Researcher: The target is protein adenylyltransferase.

Target sequence: MSRDIAQVVREKREEILRISASHGAHNGRVFGSVARGEAGPDSDVDFLVDMGPEHSPWFPGGLLMDLQDLLGCQVDILTEDALHWYIRDRVLEEAVPL

Starting nanobody, numbered sequentially along its chain: DVQLVESGGGLVQPGGSLRLSCAASGFTDLIIGQGWFRQAPGKEREFIGAINVADLTKYYAVSEKGRFTISRDNSKNTLYLQMNSLRPEDTAVYYCAAQVFDPLTGAVRLYWGQGTLVTVSS

Predicted starting complex, target first:
Amino acid sequence: MSRDIAQVVREKREEILRISASHGAHNGRVFGSVARGEAGPDSDVDFLVDMGPEHSPWFPGGLLMDLQDLLGCQVDILTEDALHWYIRDRVLEEAVPL
Amino acid sequence: DVQLVESGGGLVQPGGSLRLSCAASGFTDLIIGQGWFRQAPGKEREFIGAINVADLTKYYAVSEKGRFTISRDNSKNTLYLQMNSLRPEDTAVYYCAAQVFDPLTGAVRLYWGQGTLVTVSS
Repeated sequence: MSRDIAQVVREKREEILRISASHGAHNGRVFGSVARGEAGPDSDVDFLVDMGPEHSPWFPGGLLMDLQDLLGCQVDILTEDALHWYIRDRVLEEAVPL
Repeated sequence: DVQLVESGGGLVQPGGSLRLSCAASGFTDLIIGQGWFRQAPGKEREFIGAINVADLTKYYAVSEKGRFTISRDNSKNTLYLQMNSLRPEDTAVYYCAAQVFDPLTGAVRLYWGQGTLVTVSS
């Protein structure tokens, strides 16, 4: 059966937000192919988060692990501070709140 | 693309020691952190500890104080876990993981090895 990863992200939105908060992240947004409506069955999911002051030295590894387990696909985590200046406006414009 | 291969697992008596290895290949210059995890049958994956690749600073889960030591040989792109004073409760599949930086976006992705089994038999 084919997977609609965009639908899975929508269905699991509340759990994604809860997991993000448990790792000290907030303001979760989706960008990339899921946000553009171009995701295929093998697409990864790109999340943009804001990092709070309370997080482990392994961050974002724990968040990556929990989201990969939840979604069953590869996950990328980006913070606004880590955005390269060249792509910053594009990513922020394209990003869609969870 | 990064590939991780764990080795060094096996059967060991209680009180014994094992040294696990995790060899990284592919775009290894993009690895910014590595960690060890384990999963016992019927249990969730458990964090053991991690290392920053640039400065070799280490971080351990509170529960693993004193028996396990993480190290990395950056010239060989190989992560190690030295396990001492092993107990039957340490029986699990041990996984290494790598945080890999994407230079095009600045995002971080997590890669996993296939795991190596450690059995501590009384």

Modeller: All structures and binding outcomes here are computed, not measured.

Researcher: Does binding survive changing the binder's tyrosine 59 to phenylalanine and arginine 109 to tyrosine?

Modeller: No, predicted binding weakens sharply, so the starting design stays. Binder Tyr59 rests against target Pro57, and binder Arg109 forms salt bridges with target Asp44 and Asp76. The variant has no reliable pose. Losing the charge pairing may hurt, but the two changes cannot be separated.

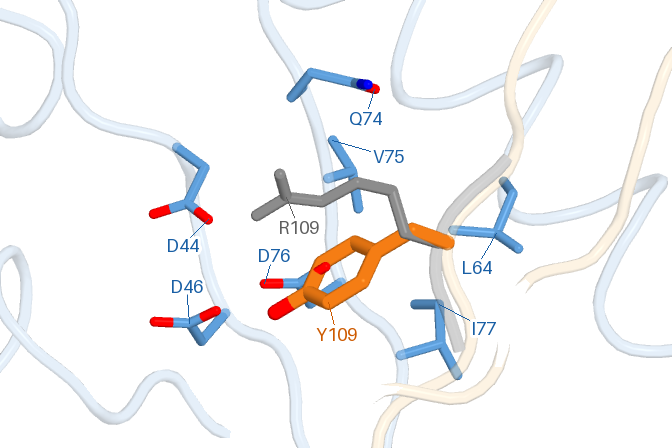
Arginine 109 to tyrosine, overlaid on the earlier pose near target Asp44 and Asp76, with the old side chain gray, the new one orange and target residues blue. The close-ups each come from a single predicted structure, whose polar contacts are dashed; the discussion ignores those that don't recur across predictions.

Researcher: If we change glutamine 34 to phenylalanine and leucine 110 to tryptophan, should the binder improve?

Modeller: No, expect a large decline. Binder Gln34, in CDR1, only grazes target Trp58, while Leu110, in CDR3, sits against target Trp58, Leu64 and Met65. Larger rings might crowd this patch, though no dependable pose emerges to show it.

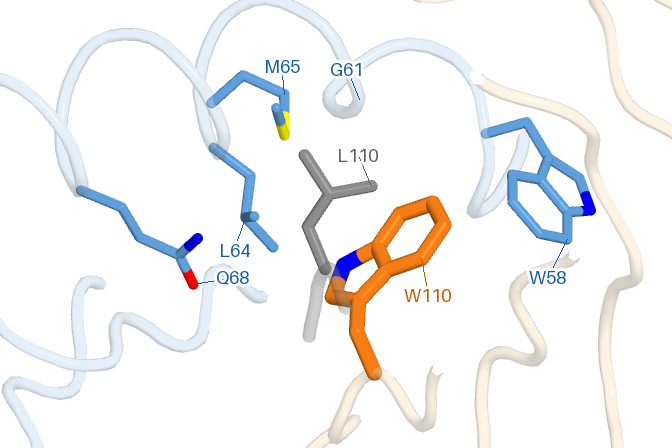
Leucine 110 to tryptophan, beside target Trp58, Leu64 and Met65.

Researcher: Glycine 33 to tryptophan: keep or toss?

Modeller: Keep; predicted binding improves greatly, making this the best design so far. Glycine at this CDR1 position scarcely reaches target Trp58, whereas tryptophan lies against both Pro57 and Trp58. Its broad ring probably covers nonpolar surface that glycine leaves exposed. Binder Tyr59 also gains contact with target Ser56 and Trp58, although binder Gln99 and Leu110 lose some packing.

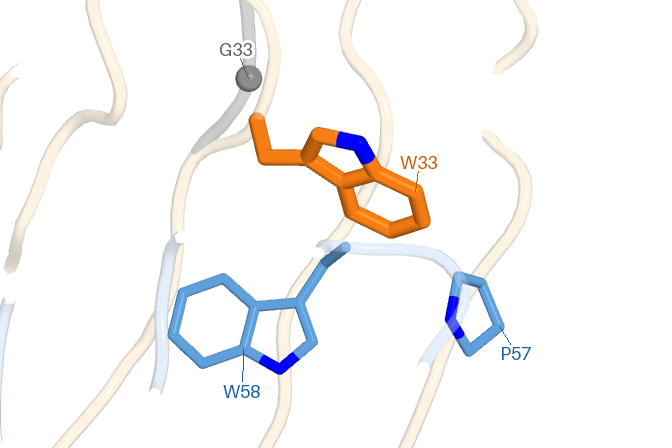
Glycine 33 to tryptophan, beside target Pro57 and Trp58.

Researcher: Does alanine 50 to aspartate, with tyrosine 59 to phenylalanine, tighten or loosen the modelled complex?

Modeller: It loosens the modelled complex severely, leaving no trustworthy pose. Both original CDR2 residues touch target Trp58. Burying a negative charge against that ring is a plausible cost, but the lost tyrosine hydroxyl could also matter.

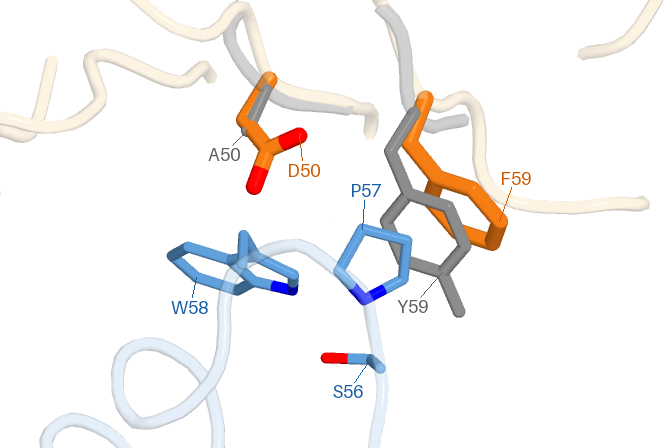
Alanine 50 to aspartate and tyrosine 59 to phenylalanine, overlaid on the earlier pose near target Ser56, Pro57 and Trp58.

Researcher: Is phenylalanine 101 to arginine bad news for binding?

Modeller: No, it is good news for predicted binding, and it carries forward. The CDR3 phenylalanine has no steady target contact, and arginine merely brushes target Ala82. Binder Val108 picks up packing against target Leu64, but the contacts do not clearly explain the gain.

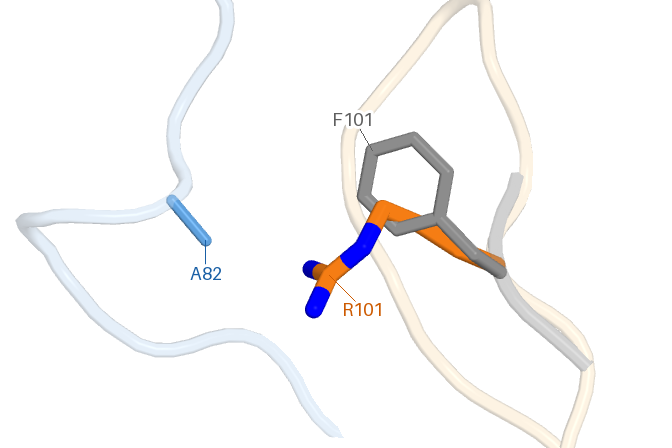
Phenylalanine 101 to arginine, near target Ala82.

Researcher: Does binding come through tryptophan 33 to serine and valine 108 to leucine intact?

Modeller: No, it is predicted to weaken. Serine still meets target Trp58 but loses Pro57. In CDR3, leucine keeps valine's backbone hydrogen bond with target Ile77 and its contact with Pro60, yet loses Leu64. Either loss of packing could contribute.

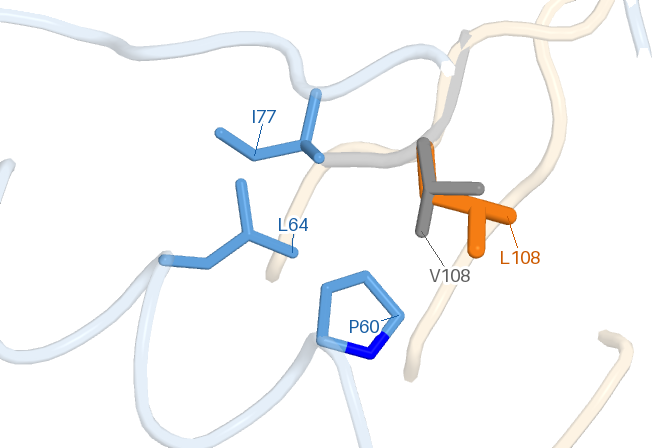
Valine 108 to leucine, beside target Pro60, Leu64 and Ile77.

Researcher: Should we expect an improvement from tyrosine 59 to alanine?

Modeller: No, expect a decline. Tyrosine spans target Ser56, Pro57 and Trp58, while alanine reaches only Pro57. As the sole change in this round, it suggests that the larger side chain's coverage of the loop matters.

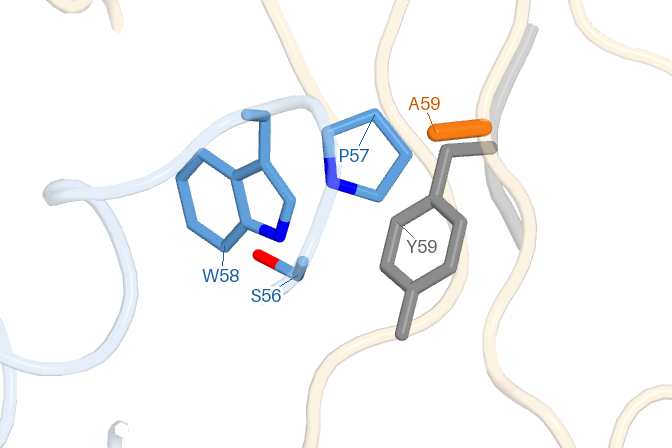
Tyrosine 59 to alanine, beside target Ser56, Pro57 and Trp58.

Researcher: Leucine 104 to aspartate: keep or toss?

Modeller: Either; predicted binding is about the same, so leucine stays. This CDR3 position trades a backbone hydrogen bond to target Tyr86 for glancing contact with His84 and Ile87. Neither side chain packs closely, which may explain why a charge is tolerated.

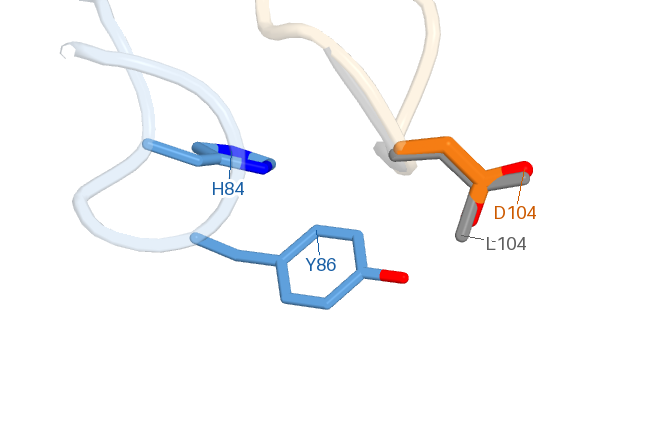
Leucine 104 to aspartate, near target His84 and Tyr86.

Researcher: Do valine 108 to arginine and arginine 109 to tyrosine tighten or loosen the complex?

Modeller: They loosen the modelled complex. Binder Arg108 retains the backbone bond to target Ile77 but loses contact with Leu64. Binder Tyr109 leans on target Asp76 but, being neutral, cannot form the salt bridges to Asp44 and Asp76. Either change could be responsible.

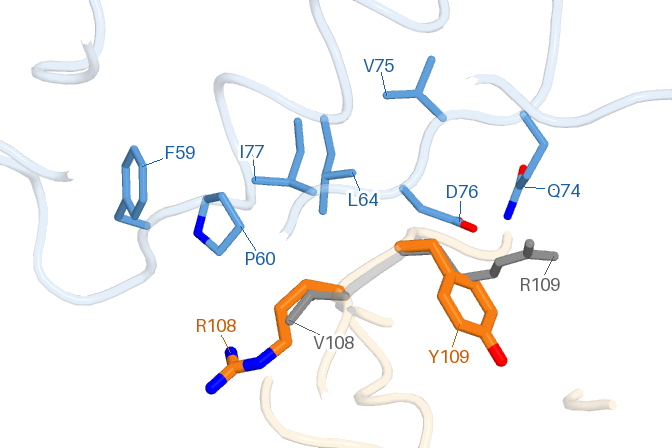
Valine 108 to arginine and arginine 109 to tyrosine, near target Pro60, Leu64, Asp76 and Ile77.

Researcher: Is tryptophan 33 to isoleucine, with glycine 106 to leucine, bad news?

Modeller: Yes, predicted binding falls. Isoleucine touches target Trp58 but misses Pro57, and binder Tyr59 loses target Ser56 and Trp58. In CDR3, Leu106 meets target His84, where glycine only skims Ile77, Leu78 and Ala82. The added contacts apparently fail to offset the losses.

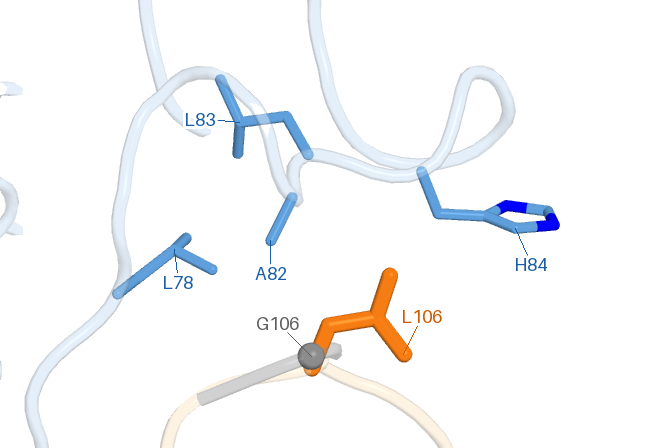
Glycine 106 to leucine, near target Leu78, Ala82 and His84.

Researcher: Does binding survive tryptophan 33 to tyrosine and leucine 110 to isoleucine?

Modeller: No, it weakens drastically in the prediction. The original residues cover target Pro57, Trp58, Leu64 and Met65, and the variant cannot be placed reliably. Both changes preserve chemical class, so exact shape may matter at one or both positions.

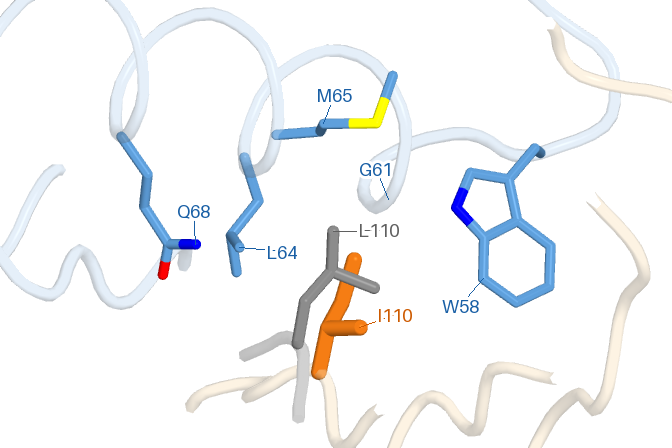
Leucine 110 to isoleucine, near target Trp58, Leu64 and Met65.

Researcher: If we change glutamine 99 to leucine and arginine 109 to serine, should the binder improve?

Modeller: Yes, improvement is expected, and both changes join the best design so far. In CDR3, Leu99 replaces glutamine's hydrogen bond to the target Trp58 backbone with packing against Trp58 and Gly61. Binder Ser109 gives up the salt bridges but hydrogen bonds to target Asp76. Nonpolar packing and a compact polar partner may suit these sites, though neither change can be credited alone.

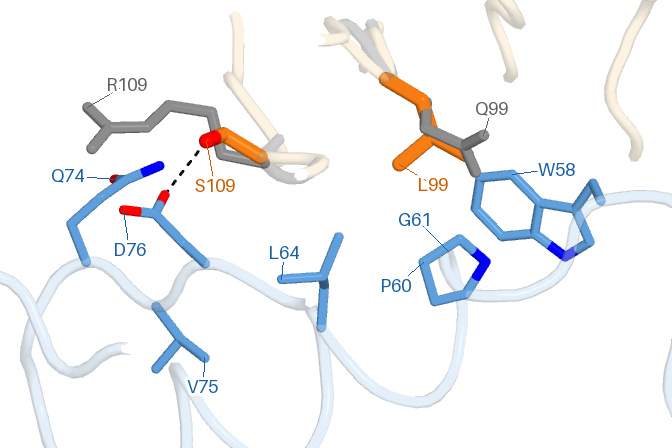
Glutamine 99 to leucine and arginine 109 to serine, near target Trp58, Gly61 and Asp76.

Researcher: Leucine 110 to alanine: keep or toss?

Modeller: Toss; computed binding worsens. Alanine still touches target Leu64 and Met65 and keeps the backbone hydrogen bond to Gln74, so the contacts alone do not explain it. A methyl group probably fills the space less well.

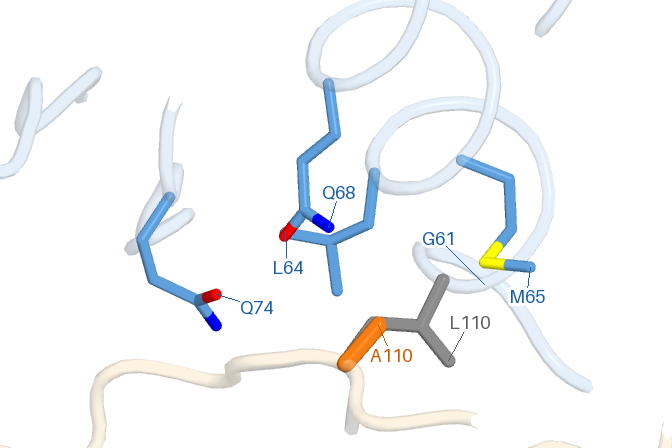
Leucine 110 to alanine, beside target Leu64, Met65 and Gln74.

Researcher: Do tryptophan 33 to alanine and alanine 107 to phenylalanine tighten or loosen the complex?

Modeller: They greatly loosen the predicted complex. In CDR3, Phe107 adds target Phe31 and Asp76 to alanine's contact with Leu78. However, binder Ala33 loses target Pro57, binder Val108 loses target Leu64, and binder Ser109 loses its hydrogen bond. These losses may outweigh the new packing.

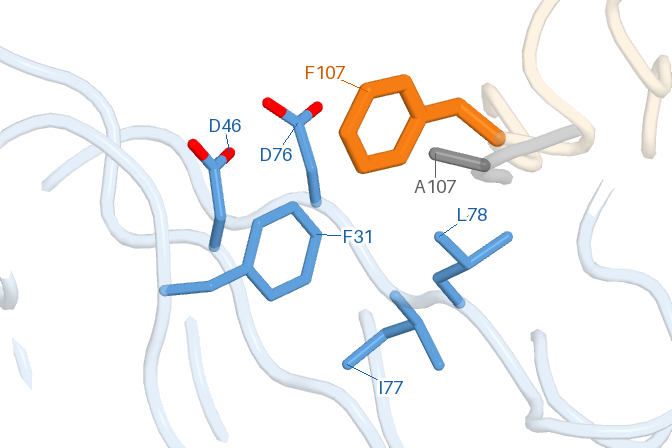
Alanine 107 to phenylalanine, beside target Phe31, Asp76 and Leu78.

Researcher: Are threonine 105 to serine and alanine 107 to arginine bad news?

Modeller: Neither good nor bad for predicted binding, so they are not carried forward. Binder Arg107 leaves target Leu78 for Phe31, Asp76 and a salt bridge with Asp46. Binder Ser105, also in CDR3, only grazes target Ile87, against which threonine packs. Gains and losses may cancel.

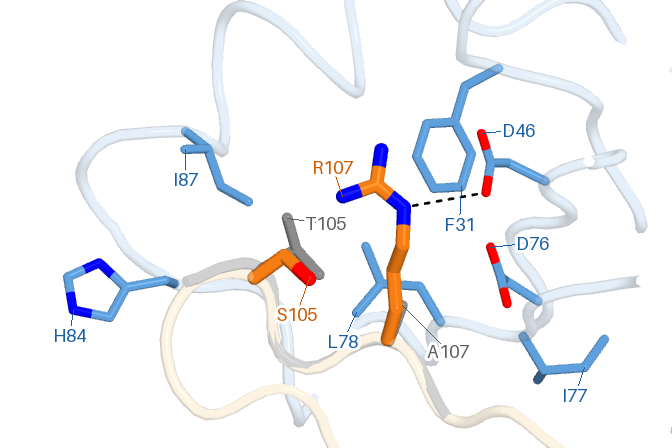
Threonine 105 to serine and alanine 107 to arginine, near target Phe31, Asp46, Asp76 and Ile87.

Researcher: Does binding survive tryptophan 33 to valine intact?

Modeller: No, predicted binding drops steeply. Valine meets target Trp58 but not Pro57. Binder Tyr59 loses target Trp58, and although binder Ala97 and Leu110 gain it, they apparently cannot substitute for the large ring. This isolated change supports a central role for binder Trp33.

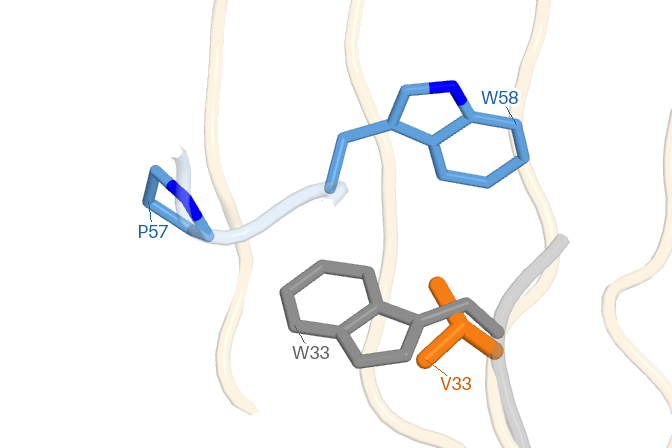
Tryptophan 33 to valine, beside target Pro57 and Trp58.

Researcher: Should we expect leucine 99 to isoleucine and leucine 110 to aspartate to improve the binder?

Modeller: No, expect a large decline, with no credible pose. Binder Leu99 covers target Trp58 and Gly61, and binder Leu110 covers target Leu64 and Met65. A carboxylate is probably costly in those nonpolar surroundings, though isoleucine's different branching may contribute.

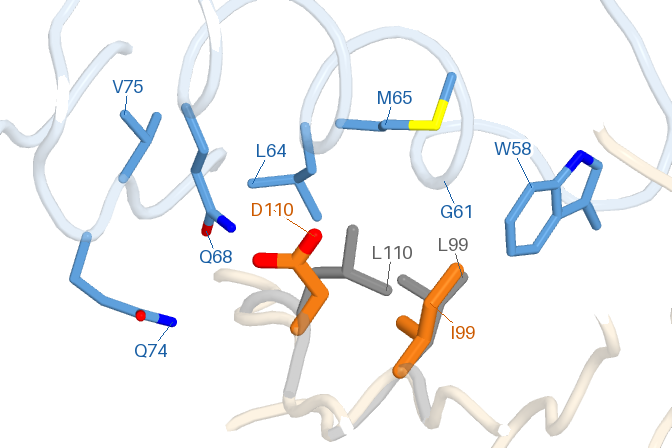
Leucine 99 to isoleucine and leucine 110 to aspartate, overlaid on the earlier pose near target Trp58, Gly61, Leu64 and Met65.

Researcher: Which design comes out best overall?

Modeller: The one combining glycine 33 to tryptophan, glutamine 99 to leucine, phenylalanine 101 to arginine and arginine 109 to serine. It is predicted to bind far better than the start, with a confidently modelled interface.

Its sequence: DVQLVESGGGLVQPGGSLRLSCAASGFTDLIIWQGWFRQAPGKEREFIGAINVADLTKYYAVSEKGRFTISRDNSKNTLYLQMNSLRPEDTAVYYCAALVRDPLTGAVSLYWGQGTLVTVSS

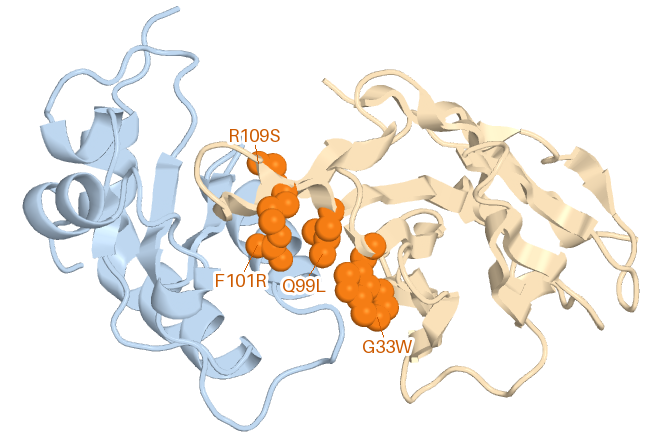
The whole final complex, with the target pale blue, the binder pale orange and side chains that differ from the start as orange spheres.

Researcher: What does this target want from a binder?

Modeller: The predictions favor a nonpolar cradle around target Pro57 and Trp58. The clearest evidence is for tryptophan at binder position 33, followed by tyrosine at 59, with binder Phe37, Phe47, Ala50 and Leu99 completing the enclosure.

They also favor binder Val108 and Leu110, which together cover target Pro60, Leu64 and Met65 and make backbone hydrogen bonds to Ile77 and Gln74. Binder Trp112 adds packing on target Met65. Facing target Asp76, a small polar serine at binder position 109 suffices, at least alongside Leu99. Arginine is preferred to phenylalanine at 101 for unclear reasons, while 104, 105 and 107 tolerate some variation.

The predictions argue against shrinking binder residues 33, 59 or 110. Less certainly, because the evidence comes from paired changes, they disfavor aspartate at 50 or 110, a reshaped side chain at 110 and a larger one at 108.